# Side-chain swaps in a minibinder against a bacterial acetyltransferase

The starting design is an 87-residue minibinder with helices and three strands. Modelling cannot place it reliably on its target, a bacterial acetyltransferase.

Target sequence: MLSAPAPLSPEHRLDDFACGVDSLDDWLKRRARSNQVSGASRTYVVAERTQVVGYYCLASGALALSDAPALLRRNMPDPVPVAILGRLAIHQAWQGRGVGVALLQDAVLRTLHASEILGIRGLLVHALSAEAKAFYEHHGFVASPTQPMTLILSLKRKVAEHDHK

Starting design: PSLEELRKIMEDLANELNEKYKDYLFQIRVELDEEEERFNIYVFVWDLRPGVWDVVVFELHVPLDVDVEKLKDFIRELVKEEVEENQ

Folding the sequences together gives this model.
């Protein structure tokens, strides 16, 4: 049974994480905690008990207006303030089971909540492979015209209070 | 309902909406908020029409004893209104 996505904490175990991409495995094991302490990025994980089986990281950033897709250029500052989805990776044993979608959903929600206190107009990702690019495009991310492996998602939040009785 | 029951019901509803509205992708996330003693429900509406490509998220706070059939109807109406607004 997997935990809900949560901030990376000292109790999480990272040693058996293996997603099939060495750079993503190494970053989690060697960089994520130091970045969490320094504030360079925020890592969120899903775990089976305490063993991390999926993660993503968020940081703040900006996208030059000239690099933004046409749909994002209207009425936008230069540069466009964004949250950066720096990495998203799933343990091989958990791939193909909807964990990647759950992590993306969590990233979108956290970005929307952050945008209530900071200027953030979109969620930006750097895809590492054609497969990753296709995953993000399926979810409405649009490639930068100048950086074809950089994709951005425009975000909008509506709050609906159900059962006011 | 239990958290597990509500998650299954919401998954089935999302599948229903995905069959009905082919230019969209609907996903529904359910969380138990123990501190507030409620469910938090997030309805993701991914607008995949060419030239649009955005996501709208509806956040619903419902009591633990929610009437599931009324909740489903409320979500169906929210989605219908969102899709019609986009037309």

All structures and binding effects here are computed, and none is measured. Each variant is built from the incumbent, the best design so far, and compared with it. Residues belong to the binder unless marked as the target's.

## 1. Leu60→Tyr and Glu82→Asp

Leu60 lies in strand 3 and Glu82 in helix 2, neither with assignable contacts. This variant's predicted binding parallels the incumbent's, so the start stays. Tyr60 rests against target His162, while Asp82 finds no lasting partner.

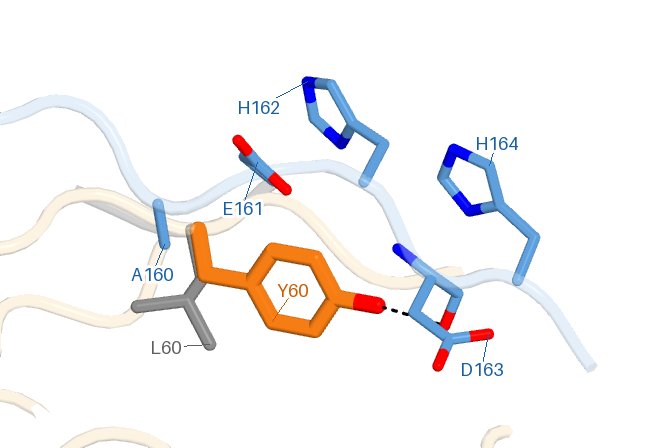
Leu60→Tyr near target Ala160 through His164, with the old side chain gray, the new one orange and target residues blue. Here and below, any dashes link polar atoms that lie close in one sampled model; some don't hold up in repeat predictions, and the text doesn't count them.

## 2. Val56→Thr and His61→Val

Both positions lie in strand 3, their original contacts unknown. The computed verdict is a gain, and this variant becomes the incumbent. Thr56 lies against target Lys158, and Val61 makes no consistent contact. Threonine keeps valine's strand-friendly branching and may better suit a polar neighbour, but the swaps are not separated here.

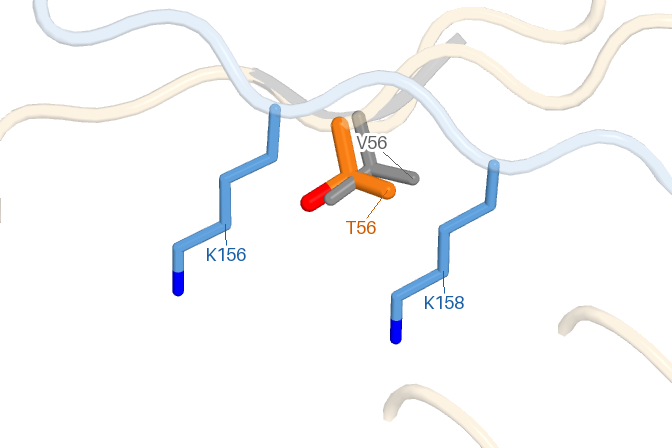
Val56→Thr beside target Lys156 and Lys158.

## 3. Phe44→Ala

Phe44, in strand 2, covers Gln105, Val108 and Leu109 on a target helix. Versus the incumbent, the variant is predicted to be a far weaker binder. It has no dependable placement, probably because a methyl group cannot cover this largely hydrophobic patch.

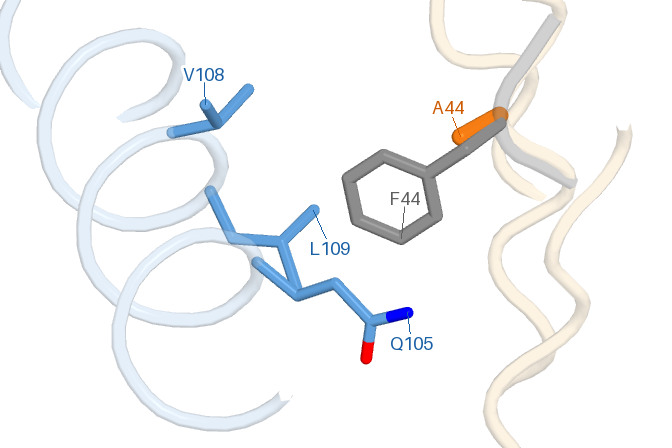
Phe44→Ala overlaid on the earlier pose, with target Gln105, Val108 and Leu109.

## 4. Phe44→Tyr

This swap adds a hydroxyl to the ring that meets target Gln105, Val108 and Leu109. Predicted affinity decreases relative to the incumbent, and the placement becomes uncertain. Keeping the ring seems to limit the damage, but burying a hydroxyl may cost space or hydration.

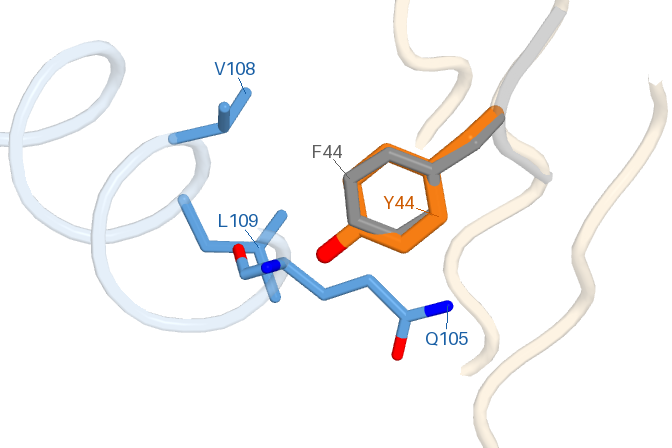
Phe44→Tyr overlaid on the earlier pose, with target Gln105, Val108 and Leu109.

## 5. Arg29→Trp

Arg29, in strand 1, hydrogen-bonds to the backbone of target Ala102 and leans on target Asp106. In the modelled complex, the swap sharply reduces affinity. No reliable pose emerges. A rigid, neutral indole presumably cannot replace a flexible, positive hydrogen-bond donor beside an acid.

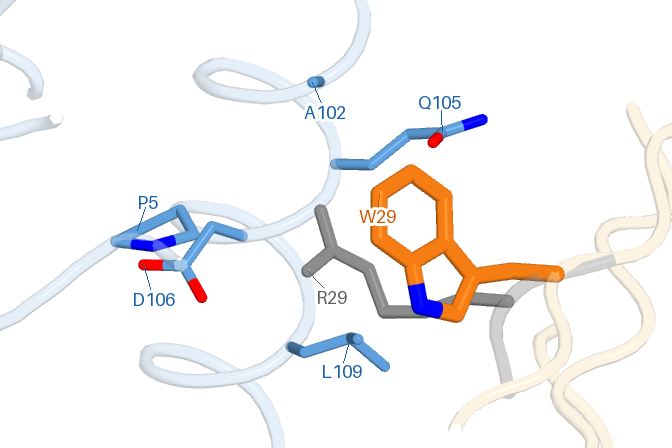
Arg29→Trp near target Ala102, Gln105 and Asp106.

## 6. Gln27→His and Val61→His

Gln27, in strand 1, hydrogen-bonds to target Gln105, while Val61 has no regular partner. The pair is expected to weaken the complex. The binder's position is unresolved. Histidine may not reproduce glutamine's hydrogen bond, though this variant alone cannot apportion blame.

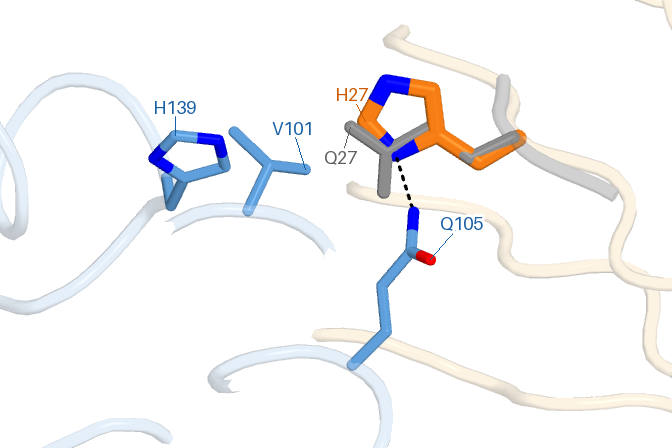
Gln27→His among target Val101, Gln105 and His139.

## 7. Leu60→Val and Pro63→Asp

Leu60 grazes target Ala160, and Pro63, in a loop, rests on target Lys165. Predicted binding is on a par with the incumbent's, and neither swap is kept. Val60 brushes target Ala160 and His162, and Asp63 hydrogen-bonds to target His164. Glu59 loses its hydrogen bond to target His113, so the changes may cancel.

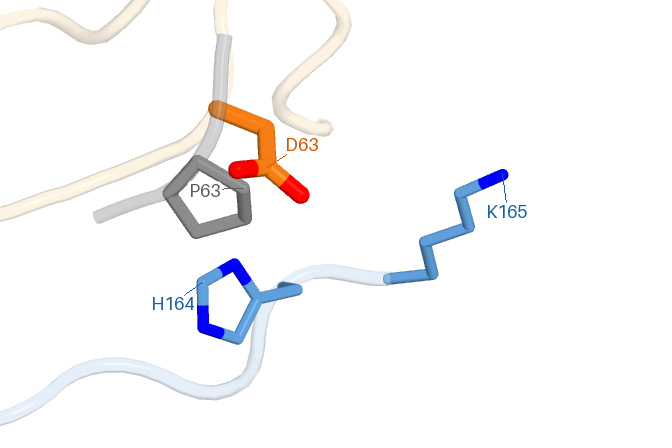
Pro63→Asp beside target His164 and Lys165.

## 8. Arg29→His

This swap replaces the arginine that reaches target Ala102 and Asp106. The computed verdict is a large loss, with no trustworthy pose. Histidine is shorter and mostly neutral. Together with tryptophan, it suggests that the site needs arginine's reach and charge.

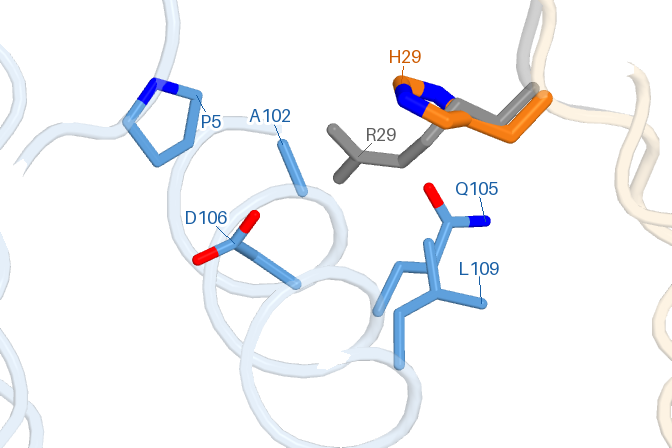
Arg29→His near target Ala102, Gln105 and Asp106.

## 9. Val52→Ile

Val52, in the loop before strand 3, just reaches target Val142. The variant is predicted to bind about as well as the incumbent, which stays. Ile52 skims target Leu71, while Val55 gains contact with target Leu155 and Val62 with target His162. An extra carbon apparently matters little at this fringe.

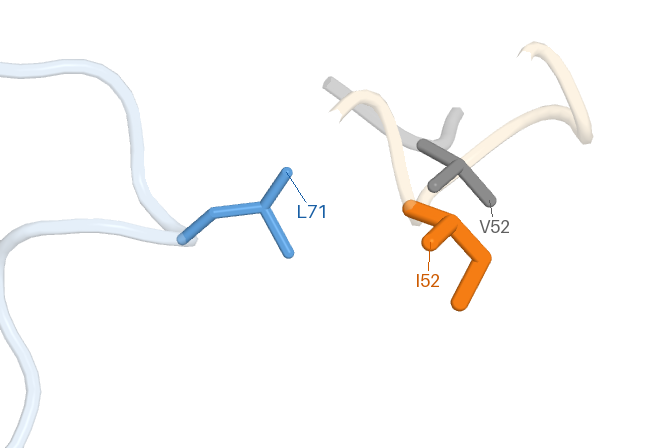
Val52→Ile beside target Leu71.

## 10. Trp46→Phe

Trp46, in strand 2, sits against target Leu104, His139 and Leu153. Predicted affinity increases, making this variant the incumbent. Of those partners, Phe46 keeps only His139, so the contacts do not explain the gain. The smaller ring may simply be easier to accommodate.

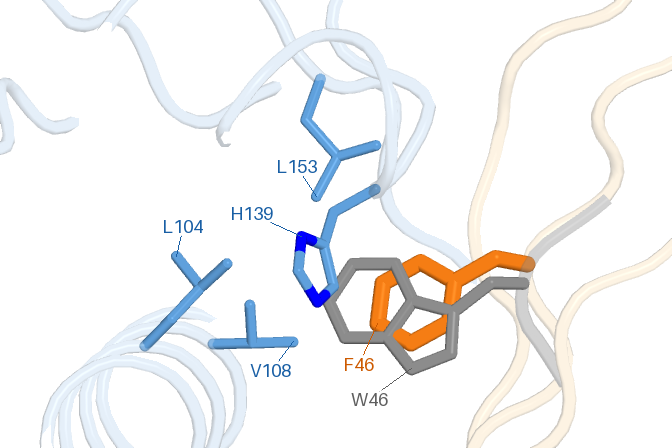
Trp46→Phe among target Leu104, Val108, His139 and Leu153.

## 11. Phe44→Leu and Val57→Ile

Phe44 covers target Gln105, Val108 and Leu109. Val57, in strand 3, touches target Leu112 and pairs its backbone with target Lys156 and Lys158. In the modelled complex, these swaps greatly reduce affinity, leaving no settled pose. Both preserve hydrophobicity, so shape probably matters at one or both positions.

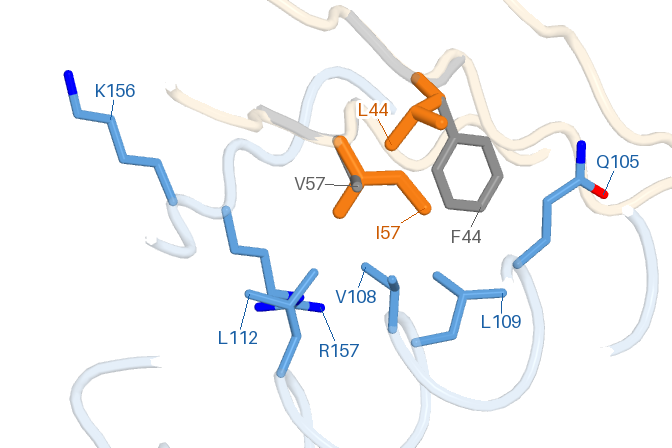
Phe44→Leu and Val57→Ile overlaid on the earlier pose, near target Val108, Leu109 and Leu112.

## 12. Val61→His

Val61 makes only glancing contact with target His164, and this swap restores the starting residue. It is expected to strengthen the complex greatly, and the variant becomes the incumbent.

His61 lightly touches target Glu161 and Asp163. Val57 gains backbone hydrogen bonds to target Arg157 and Val159, and Phe58 meets that same valine, while Glu59 loses its bonds to target His113 and Ala160. Histidine may suit the acidic neighbourhood, or the shifted strand pairing may matter more. In hindsight, Thr56 likely helps variant 2 and His27 likely hurts variant 6, although the backgrounds differ.

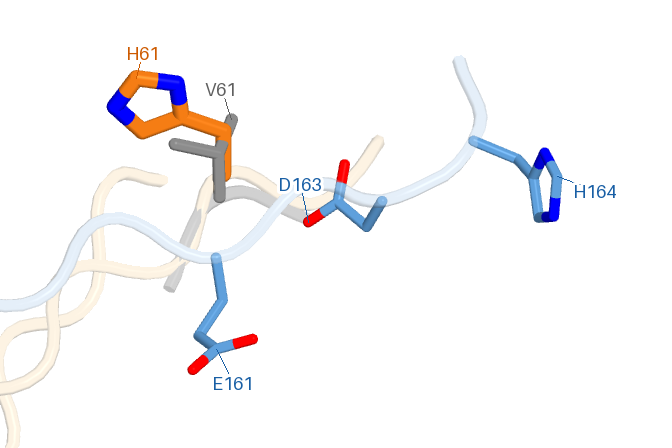
Val61→His near target Glu161, Asp163 and His164.

## 13. Val57→Trp

Val57 rests on target Leu112, its backbone now paired with target Arg157 and Val159. Versus the incumbent, the variant is predicted to bind far more weakly. It cannot be placed with confidence, perhaps because the bulky indole pushes the paired strands apart.

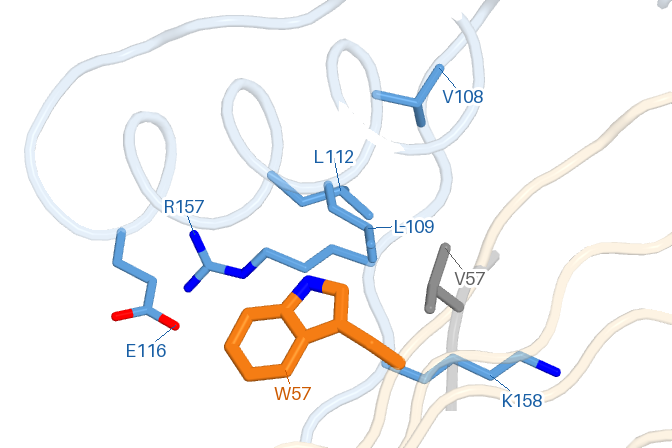
Val57→Trp near target Leu109, Leu112 and Arg157.

## 14. Trp53→Gly and Asp54→Thr

Loop residue Trp53 contacts target Leu71, Gly140 and Val142. Asp54, opening strand 3, meets target Ser154 and Lys156. Predicted affinity rises, and both swaps pass into the incumbent.

Gly53 forms a backbone hydrogen bond with target Ser154, and Thr54 lies against target Lys156. Thr56 moves from target Arg157 to Lys156 and Lys158, and Arg29 gains a hydrogen bond to target Q-helix residue Gln105. Val55 leaves target Val108, and Val57 loses its bond to target Arg157. Glycine's flexibility and threonine's strand preference may together extend the pairing.

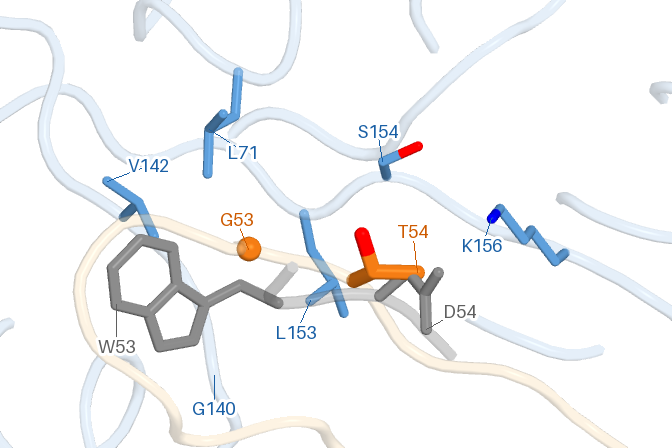
Trp53→Gly and Asp54→Thr near target Leu71, Val142, Ser154 and Lys156.

## 15. Val57→Arg

Val57 touches target Leu112 and again pairs with target Lys156 and Lys158. The swap is modelled as strongly affinity-reducing. Arg57 keeps those contacts and forms a salt bridge with target Glu116, but approaches the positive target Arg157. Despite new packing elsewhere, Leu25 and Gln27 lose contacts with target His139, and Arg29 loses its bond to target Ala102. Repulsion and, as with tryptophan, bulk probably outweigh the salt bridge.

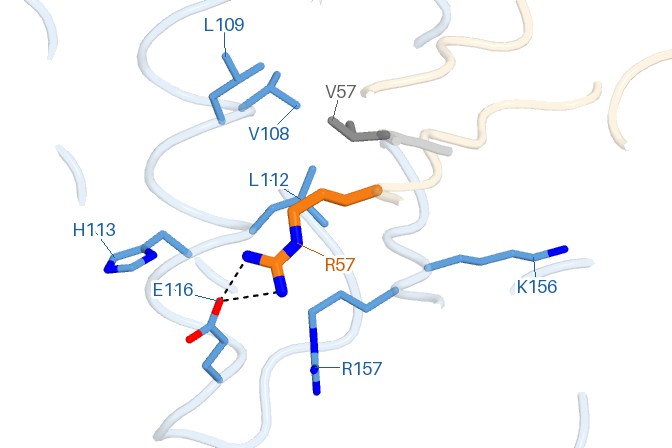
Val57→Arg among target Leu112, Glu116 and Arg157.

## 16. Phe44→Gln and Phe74→Lys

Phe44 covers target Gln105, Val108 and Leu109, while Phe74, in helix 2, lies over target Ala160, Glu161 and His162. The pair is expected to weaken the complex severely. Gln44 hydrogen-bonds to the backbone of target Gln105 and touches target Val108, but Lys74 has no stable partner. Gln27 loses its hydrogen bonds to target Gln105 and His139, as does Arg29 to target Ala102. Losing either ring could be responsible.

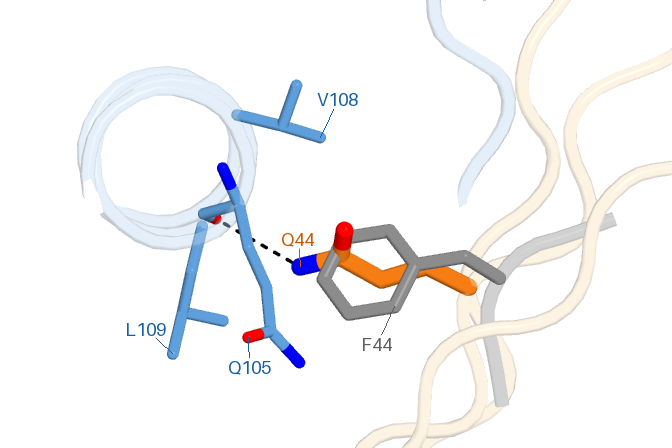
Phe44→Gln beside target Gln105, Val108 and Leu109.

## What this target wants

The best design is variant 14, which differs from the start by Trp46→Phe, Trp53→Gly, Asp54→Thr and Val56→Thr. It is predicted to bind far better, with a confidently modelled interface.

Final design: PSLEELRKIMEDLANELNEKYKDYLFQIRVELDEEEERFNIYVFVFDLRPGVGTVTVFELHVPLDVDVEKLKDFIRELVKEEVEENQ

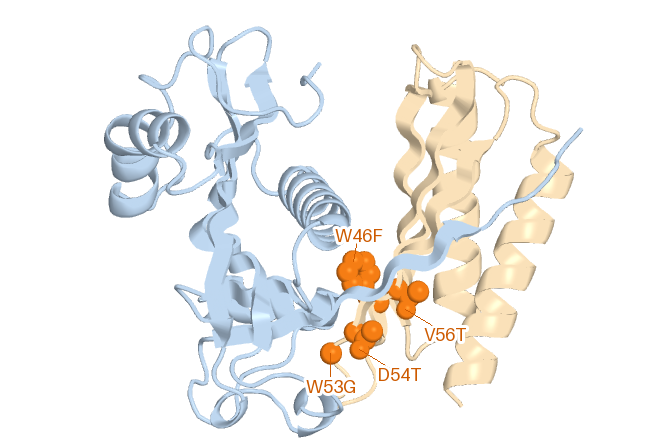
The final complex, with the target pale blue, the binder pale orange and side chains that differ from the start as orange spheres.

The predictions favor backbone pairing of Gly53, Val55, Val57 and Glu59 along the target strand from Ser154 to Ala160. They favor glycine and threonine together at 53 and 54, probably threonine at 56, compact valine at 57 and histidine at 61. Glu59 and Glu82 add salt bridges to target Arg157 and Lys158, respectively, and Phe74 covers the end of the target strand.

Against the target's helices, the predictions favor phenylalanine at 44 and 46, arginine at 29 for hydrogen bonds and a salt bridge to target Asp106, and probably glutamine at 27. They disfavor smaller or more polar residues at 44, aromatic rings at 29, and bulky or positive residues at 57. The swaps tried at 52, 60 and 63 make little predicted difference.